# Mutating an antibody against ferrous iron transport protein A

The target is ferrous iron transport protein A from Corynebacterium.

Target sequence: MIAILAEMEKGQRGRLDGIDHDNVSPECYRRFSQLGFREGCSIEITHHTAGGGVVVRVGSSRYALDAHTARAMRLQV

Starting antibody Fv, with heavy chain (HC) and light chain (LC) each numbered sequentially: VH: EVQLVESGGGLVQPKGSLKLSCAASGFTIKHISFNWVRQAPGKGLEWVARIQSKAKNYVTYYADSVKDRFTISRDDSQSMLYLQMNNLKTEDTAMYYCVRDRFKYWGQGTSVTVSS VL: DIQMTQSPASLSASVGETVTITCRASGNIKGYLAWFQQKQGKSPQLLVYNADLLRDGVPSRFSGSGSGTQYSLKINSLQPEDFGSYYCQHYYSHPYTFGGGTKLEIK

Modelled complex:
């Protein structure tokens, strides 16, 4: 099942299916790829933030994603 | 597993019409954009059309070579993608592939032959 | 519209050699470039996306590089299963376009 990251619950985990490049500029997409957001990477939702954002764990790193970015990420759960 | 299965290809005369289907399985399609890509016999790949998800209001894009003749569409409840092809020309002869947004998953293709 | 010029159109090489295929875009595509392999009679398969990121399961002997308008796919230590056609594609803006392809033949 494919889910939108922004709609997932705290503690859920999935593998990145893709980042919607229509909502995320080519440069932003590349920067996320450089940070480790590549297809198949494991992503765990740590918690939601005010304004609809989400904090996630990717490998040993944690990232705060704004609502726009969280709506652009699809995960295979 | 993710699967895309095209159907509806065949032999058709010039100026005729044909509707291709793509059945998607192994995932929910509502958040995914899709493409049609074609390959004429012995030739390279050509992108044909794209349809975005419901969240993007199903916006469509077309290659100039097919614009106003082809219509891409989808039925999210049935997990189906379509390509309506009208006013077909011999240069539309190709294998037609259904492809997910990031081009990671391709169907096996369905063959369309346009000949007089 | 951004056009992709791919070279060479065909290439013969021996097993164990290193080969490089190039693509030039007519405008800056900012790394939004993919490489595909197509075996005869089969659908294309994604090898590289975002210019230099390997799809999971692709052997590490494949690598992509480049930025701006110039991009390359390198195959180190060529294997018999690498025979086939290779295509680049940009997905920076509509319309998306493919390079003309490179047919890689094993000597």
């Amino acid at each position: 099942m494919i889910a939108i990251l922004a709609e997932m619950e705290k503690g859920q985990r999935g593998r990145l299916d893709g980042i919607d490049h229509d909502n995320v500029s080519p440069e932003c997409y590349r920067r996320f790829s450089q940070l480790g957001f590549r297809e198949g990477c494991s992503i765990e939702i740590t918690h939601h933030t005010a304004g609809g954002g989400v904090v996630v764990r990717v490998g040993s790193s944690r990232y705060a994603l704004d609502a726009h970015t969280a709506r652009a990420m699809r995960l295979q759960v | 597993e993710v699967q895309l299965v095209e159907s509806g290809g065949g032999l058709v005369q010039p100026k005729g019409s044909l509707k291709l289907s793509c059945a998607a399985s192994g995932f929910t399609i509502k958040h995914i954009s899709f493409n049609w890509v074609r390959q004429a016999p012995g030739k390279g790949l050509e992108w044909v059309a794209r349809i975005q998800s419901k969240a993007k209001n199903y916006v469509t894009y077309y290659a100039d070579s097919v614009k106003d003749r082809f219509t891409i569409s989808r039925d999210d409840s049935q997990s189906m993608l379509y390509l309506q092809m009208n006013n077909l020309k011999t240069e539309d002869t190709a294998m037609y592939y259904c492809v997910r947004d990031r081009f990671k998953y391709w169907g096996q293709g369905t063959s369309v032959t346009v000949s007089s | 519209d951004i056009q992709m010029t791919q070279s060479p159109a065909s290439l013969s090489a021996s097993v164990g050699e290193t080969v490089t295929i190039t693509c030039r875009a007519s405008g800056n595509i900012k790394g939004y470039l993919a490489w595909f392999q197509q075996k005869q009679g089969k659908s294309p398969q994604l090898l590289v996306y975002n210019a230099d990121l390997l799809r999971d399961g692709v052997p590490s002997r494949f690598s992509g590089s480049g930025s701006g308008t110039q991009y390359s796919l390198k195959i180190n230590s060529l294997q018999p299963e690498d025979f086939g056609s290779y295509y680049c594609q940009h997905y920076y803006s509509h319309p998306y376009t493919f390079g003309g392809g490179t047919k890689l033949e094993i000597k």

All structures and outcomes here are computed by a prediction model, not measured, and real binding may differ.

## 1. HC K104L

The prediction for HC K104L places it level with the starting design, our current lead. The lysine, in CDR-H3, forms a salt bridge with the target's E39, which leucine only grazes. Losing that charge pair has no clear cost, suggesting it contributes little. The lead is unchanged.

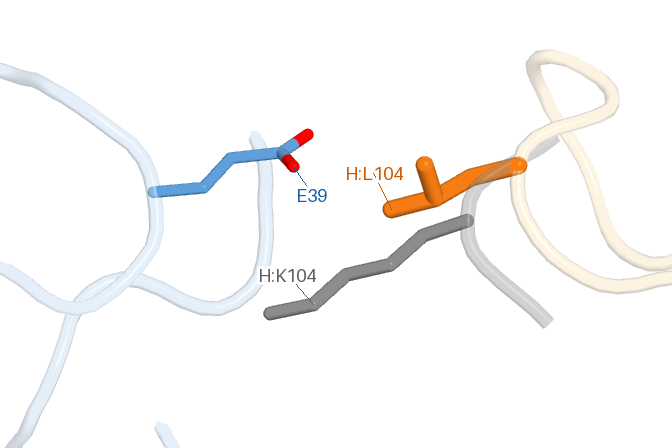
HC K104L near target E39, with the old side chain in gray, the new one in orange and target residues in blue. These views use one predicted model apiece and draw its polar contacts as dashes; some don't hold up in repeat predictions, and the text doesn't count them.

## 2. HC A55S

With the current lead as the baseline, HC A55S leaves predicted affinity about where it was. Neither alanine nor serine makes a lasting target contact from this CDR-H2 position, so the added hydroxyl apparently has nothing to work with. Alanine stays.

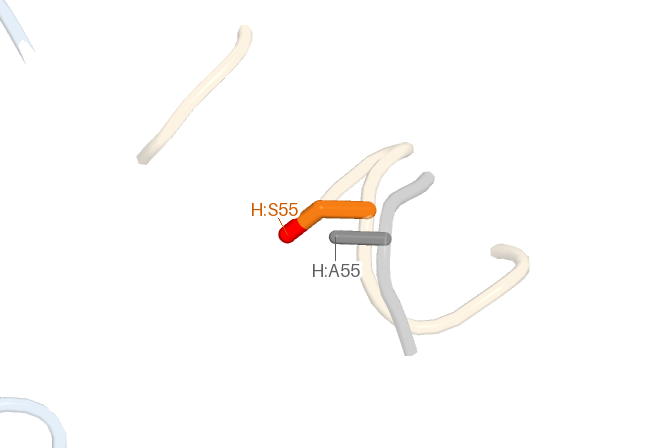
HC A55S, with no target residue close enough to draw.

## 3. LC Y32N

For LC Y32N, predicted binding worsens. The tyrosine, in CDR-L1, rests against the target's H21, P26 and Y29. The model cannot place the variant reliably, so its contacts are unknown. A small polar amide is probably a poor substitute for an aromatic face among those rings, and tyrosine is kept.

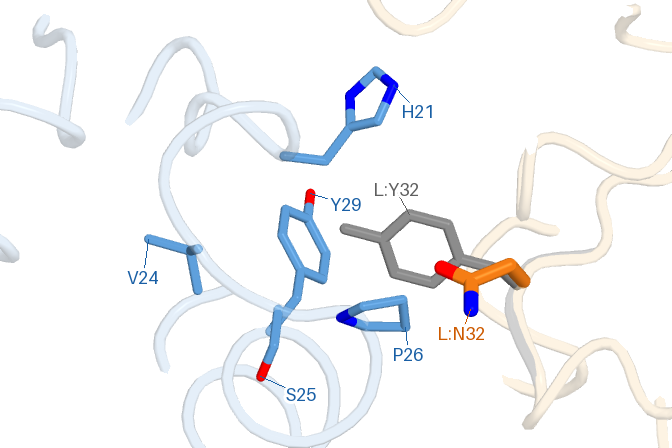
LC Y32N laid onto the earlier design's pose, with target H21, V24, S25, P26 and Y29.

## 4. HC R50T

The modeled complex suggests that HC R50T makes little difference to binding. Arginine reaches from CDR-H2 to form a salt bridge with the target's D22, while the shorter, neutral threonine makes no persistent contact. This bridge seems dispensable, perhaps because exposed charges are already well satisfied by water. The current lead holds.

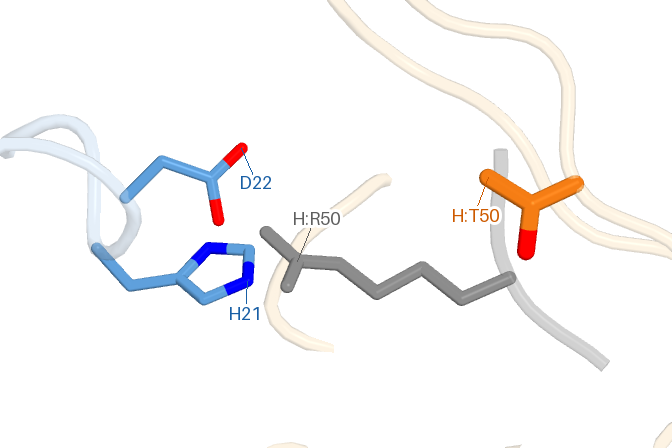
HC R50T with target H21 and D22.

## 5. HC H31Y and HC Q52R

Together, HC H31Y and HC Q52R give predicted binding comparable to the current lead's. In CDR-H1, histidine touches the target's I4, whereas tyrosine spreads across I2, A3, I4 and E7 and hydrogen bonds to E7. In CDR-H2, glutamine only brushes the target's D22, whereas arginine lies against it and forms a salt bridge.

Both look like good chemistry, but LC Y49 meanwhile loses its hold on the target's E39, and the richer contacts bring no net gain. Neither mutation is kept.

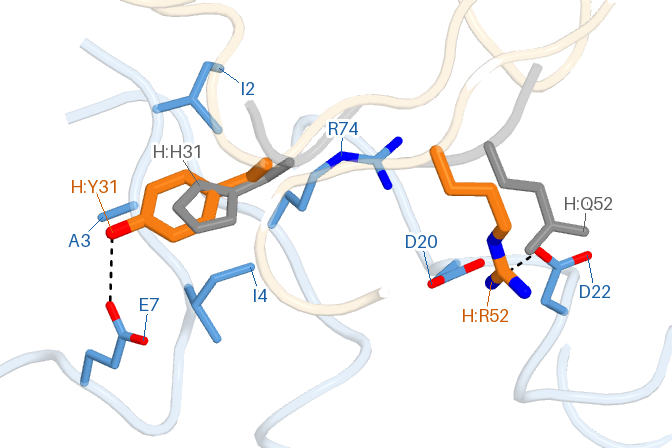
HC H31Y and HC Q52R with target I2, A3, I4, E7, D20, D22 and R74.

## 6. HC S33D

Variant HC S33D shows a gain in predicted affinity. Serine makes no stable contact from this CDR-H1 position, and aspartate puts a negative charge near the target's D20 and D22, which would normally be unfavorable.

The local contacts don't explain the gain. It may be indirect, since the interface shifts: HC H31 picks up the target's I2, and LC Y49 and LC N50 settle against its Y29 and P26, respectively, though other contacts with Y29 are lost. This variant becomes the current lead.

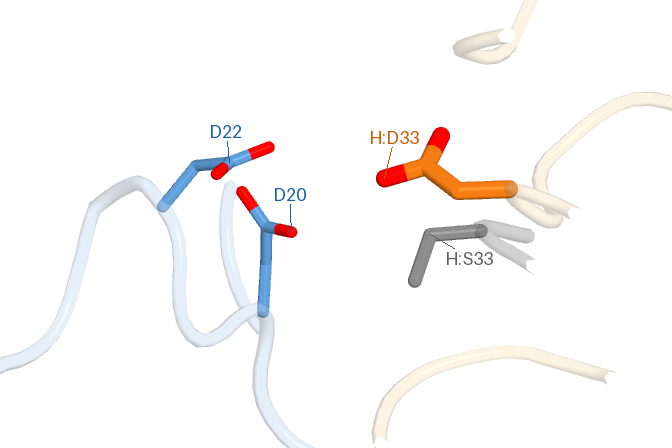
HC S33D with target D20 and D22.

## 7. LC Y96V

The model ranks LC Y96V below the current lead. The tyrosine, in CDR-L3, hydrogen bonds to the target's H21. Valine has neither the hydroxyl nor the reach and loses touch with the target, and the salt bridge from HC R50 to target D22 also goes. The large ring may help shape the surface that receives this target loop. Tyrosine stays.

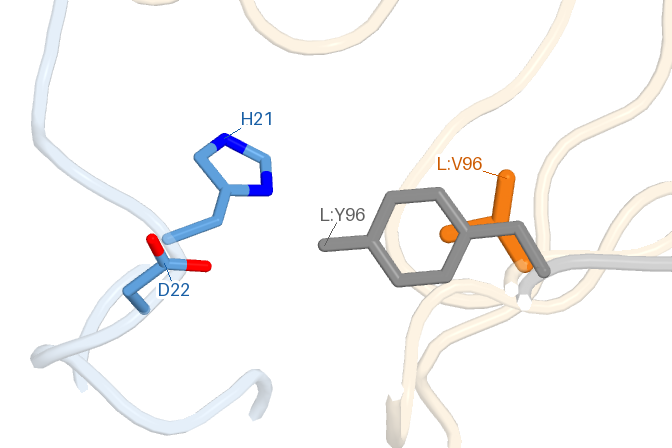
LC Y96V with target H21 and D22.

## 8. HC R102I and HC K104N

Against the current lead, HC R102I with HC K104N raises predicted affinity. In the lead, both of these CDR-H3 residues form salt bridges with the target's E39. Isoleucine at 102 instead leans on the target's H21, and asparagine at 104 makes no regular contact. HC R50 also loses its bridge to target D22.

The design improves while giving up charge pairs, although this variant alone cannot say which mutation is responsible. Both go into the new lead.

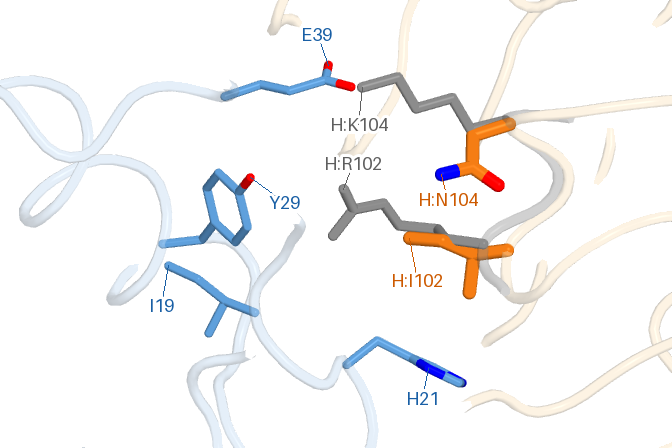
HC R102I and HC K104N with target I19, H21, Y29 and E39.

## 9. HC N104K

With HC N104K, predicted binding holds steady. Asparagine has no target partner, while the restored lysine packs against the target's E39 and remakes the salt bridge. The bridge between HC R50 and target D22 returns too.

Position 104 again appears indifferent to charge, which points to HC R102I as the likely source of the previous gain. The lead keeps asparagine.

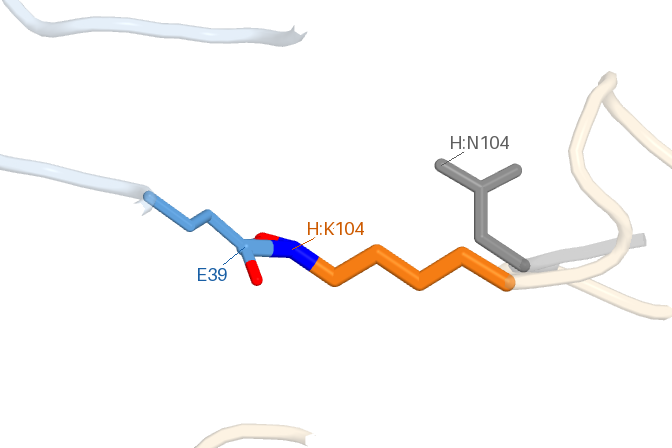
HC N104K with target E39.

## 10. HC Y105I

The model suggests that HC Y105I binds about as well as the current lead. This tyrosine at the end of CDR-H3 only skims the target's E39, and isoleucine makes no sustained contact. There seems to be little to lose here in this design, and the mutation is not adopted.

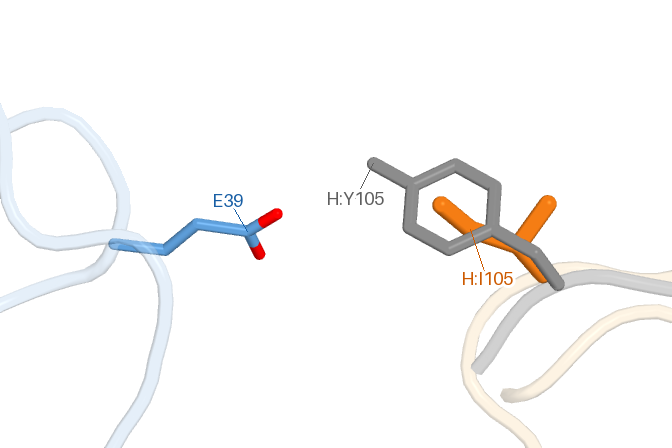
HC Y105I with target E39.

## 11. LC Y32I

The effect of LC Y32I is a predicted affinity similar to the current lead's. Tyrosine now sits on the target's P26, and isoleucine packs against its Y29 instead. Nearby, LC K30 gains contact with target P26 and a salt bridge to target E27, while HC F27 loses target I2.

Isoleucine is tolerated where asparagine, in an earlier lead, was not, so a nonpolar surface may matter more here than the ring itself. The lead is unchanged.

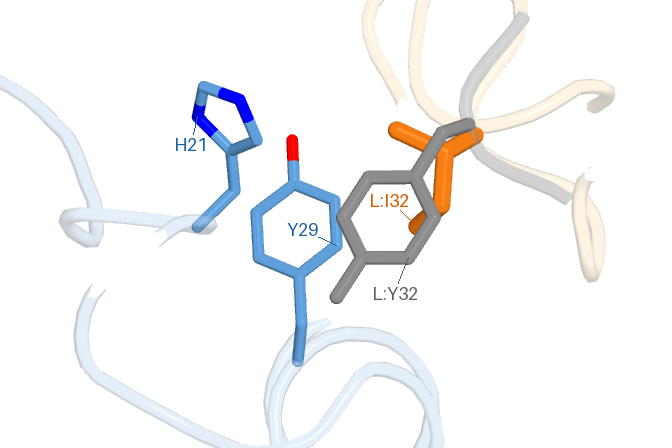
LC Y32I with target H21 and Y29, the old binder laid onto the new pose.

## 12. HC I102G

Variant HC I102G brings a rise in predicted affinity. Isoleucine packs against the target's H21, which glycine hardly reaches. Elsewhere, HC H31 gains the target's A3 and HC R50 regains its salt bridge to D22, while LC Y96 loses its hydrogen bond to target H21.

Arginine to isoleucine to glycine is a trend toward less bulk. A plausible reading is that a side chain here crowds the target, or that glycine lets CDR-H3 take a better shape. This is the new lead.

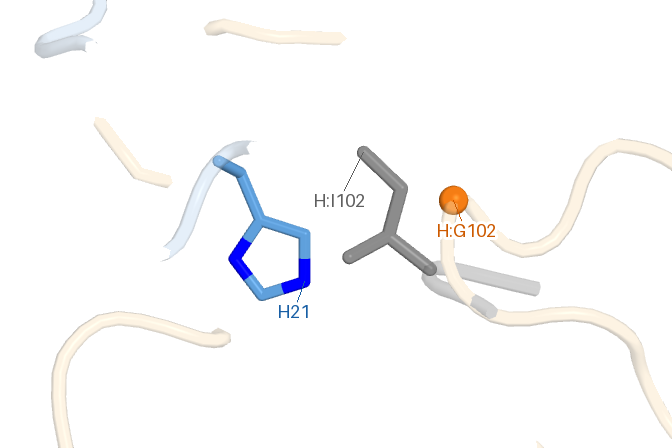
HC I102G with target H21.

## 13. HC Y105H and LC Y32D

The prediction puts HC Y105H with LC Y32D far below the current lead. HC Y105 has by now formed a hydrogen bond to the target's E39, which histidine only grazes. Aspartate at LC 32 still touches the target's P26, but replaces an aromatic face with a charge. Farther away, HC T28 and HC H31 lose contacts along the target's N-terminal strand.

Earlier variants make the aspartate the likelier culprit, but the two mutations are not tested separately. Both are dropped.

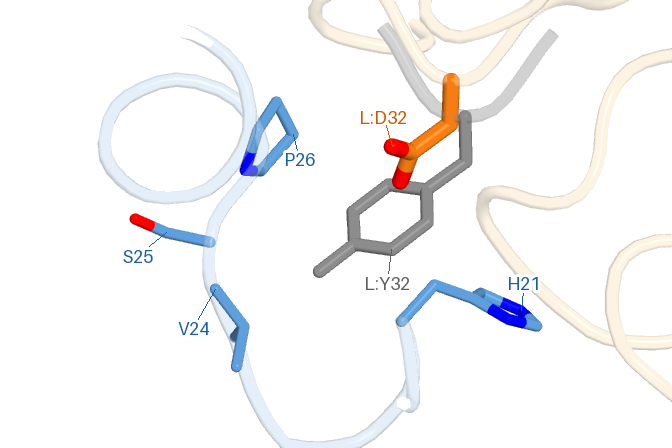
LC Y32D with target H21, V24, S25 and P26.

## 14. LC Y96L

Relative to the current lead, LC Y96L sharply lowers predicted affinity. The tyrosine now sits only lightly against the target's H21 and D22, and leucine makes no steady contact. HC D101 also ends up near the like-charged target D20.

Such slight direct contacts don't account for so large a drop. Since valine also fares poorly, the tyrosine may support the binding surface where the two chains meet. It stays.

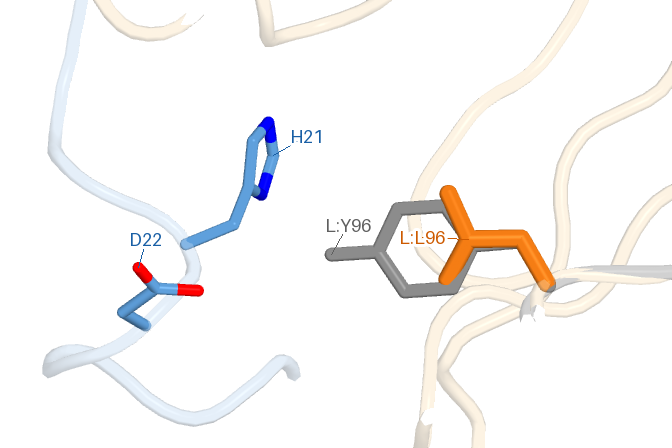
LC Y96L with target H21 and D22.

## 15. LC G31S

For LC G31S, predicted binding stays about the same. Glycine in CDR-L1 is at the edge of contact with the target's P26, and serine packs against it. There is evidently room for a small side chain, but no clear reward, so the lead stands.

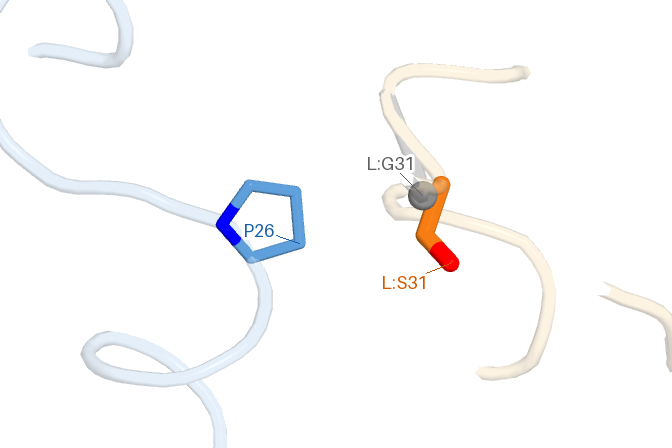
LC G31S with target P26.

## The resulting design

The best design is variant 12, which carries HC S33D, HC R102G and HC K104N. It is predicted to bind far better than the start, with a confidently modeled interface.

Final sequence: VH: EVQLVESGGGLVQPKGSLKLSCAASGFTIKHIDFNWVRQAPGKGLEWVARIQSKAKNYVTYYADSVKDRFTISRDDSQSMLYLQMNNLKTEDTAMYYCVRDGFNYWGQGTSVTVSS VL: DIQMTQSPASLSASVGETVTITCRASGNIKGYLAWFQQKQGKSPQLLVYNADLLRDGVPSRFSGSGSGTQYSLKINSLQPEDFGSYYCQHYYSHPYTFGGGTKLEIK

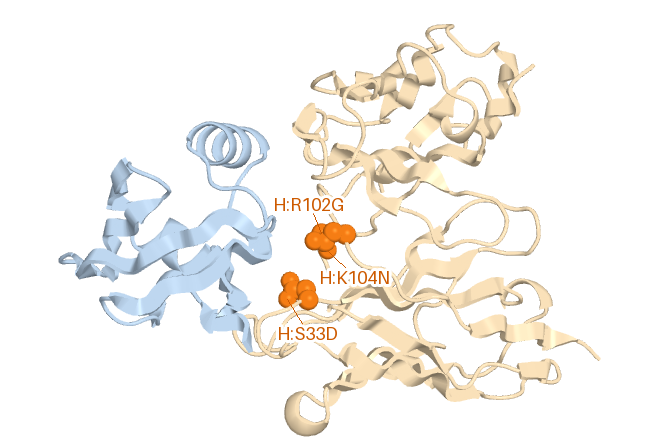
The whole final complex, with the target in pale blue, the binder in pale orange and the side chains that differ from the start as orange spheres.

## What this target wants

In the model, HC F27, T28, H31 and I32 cover the target's N-terminal strand around I2, with packing and a backbone hydrogen bond. HC R50, Q52 and K56 offer positive or polar groups to the target's acidic D20 and D22, and HC D101 and LC Y91 meet its H21. LC Y32, Y49, N50 and L53 lie along the target helix bearing P26, Y29 and R30. Salt bridges join HC R100 to target D17 and LC D52 to target R30. Many of these positions were never varied, so their importance is inferred from contacts.

The predictions favor tyrosine at LC 96, a large nonpolar side chain at LC 32, glycine at HC 102 and, despite the acidic neighbors, aspartate at HC 33. They argue against aliphatic replacements at LC 96, small polar residues at LC 32 and bulk at HC 102. They give little reason to chase salt bridges to the target's E39 or D22, where fit appears to matter more than extra charge pairs.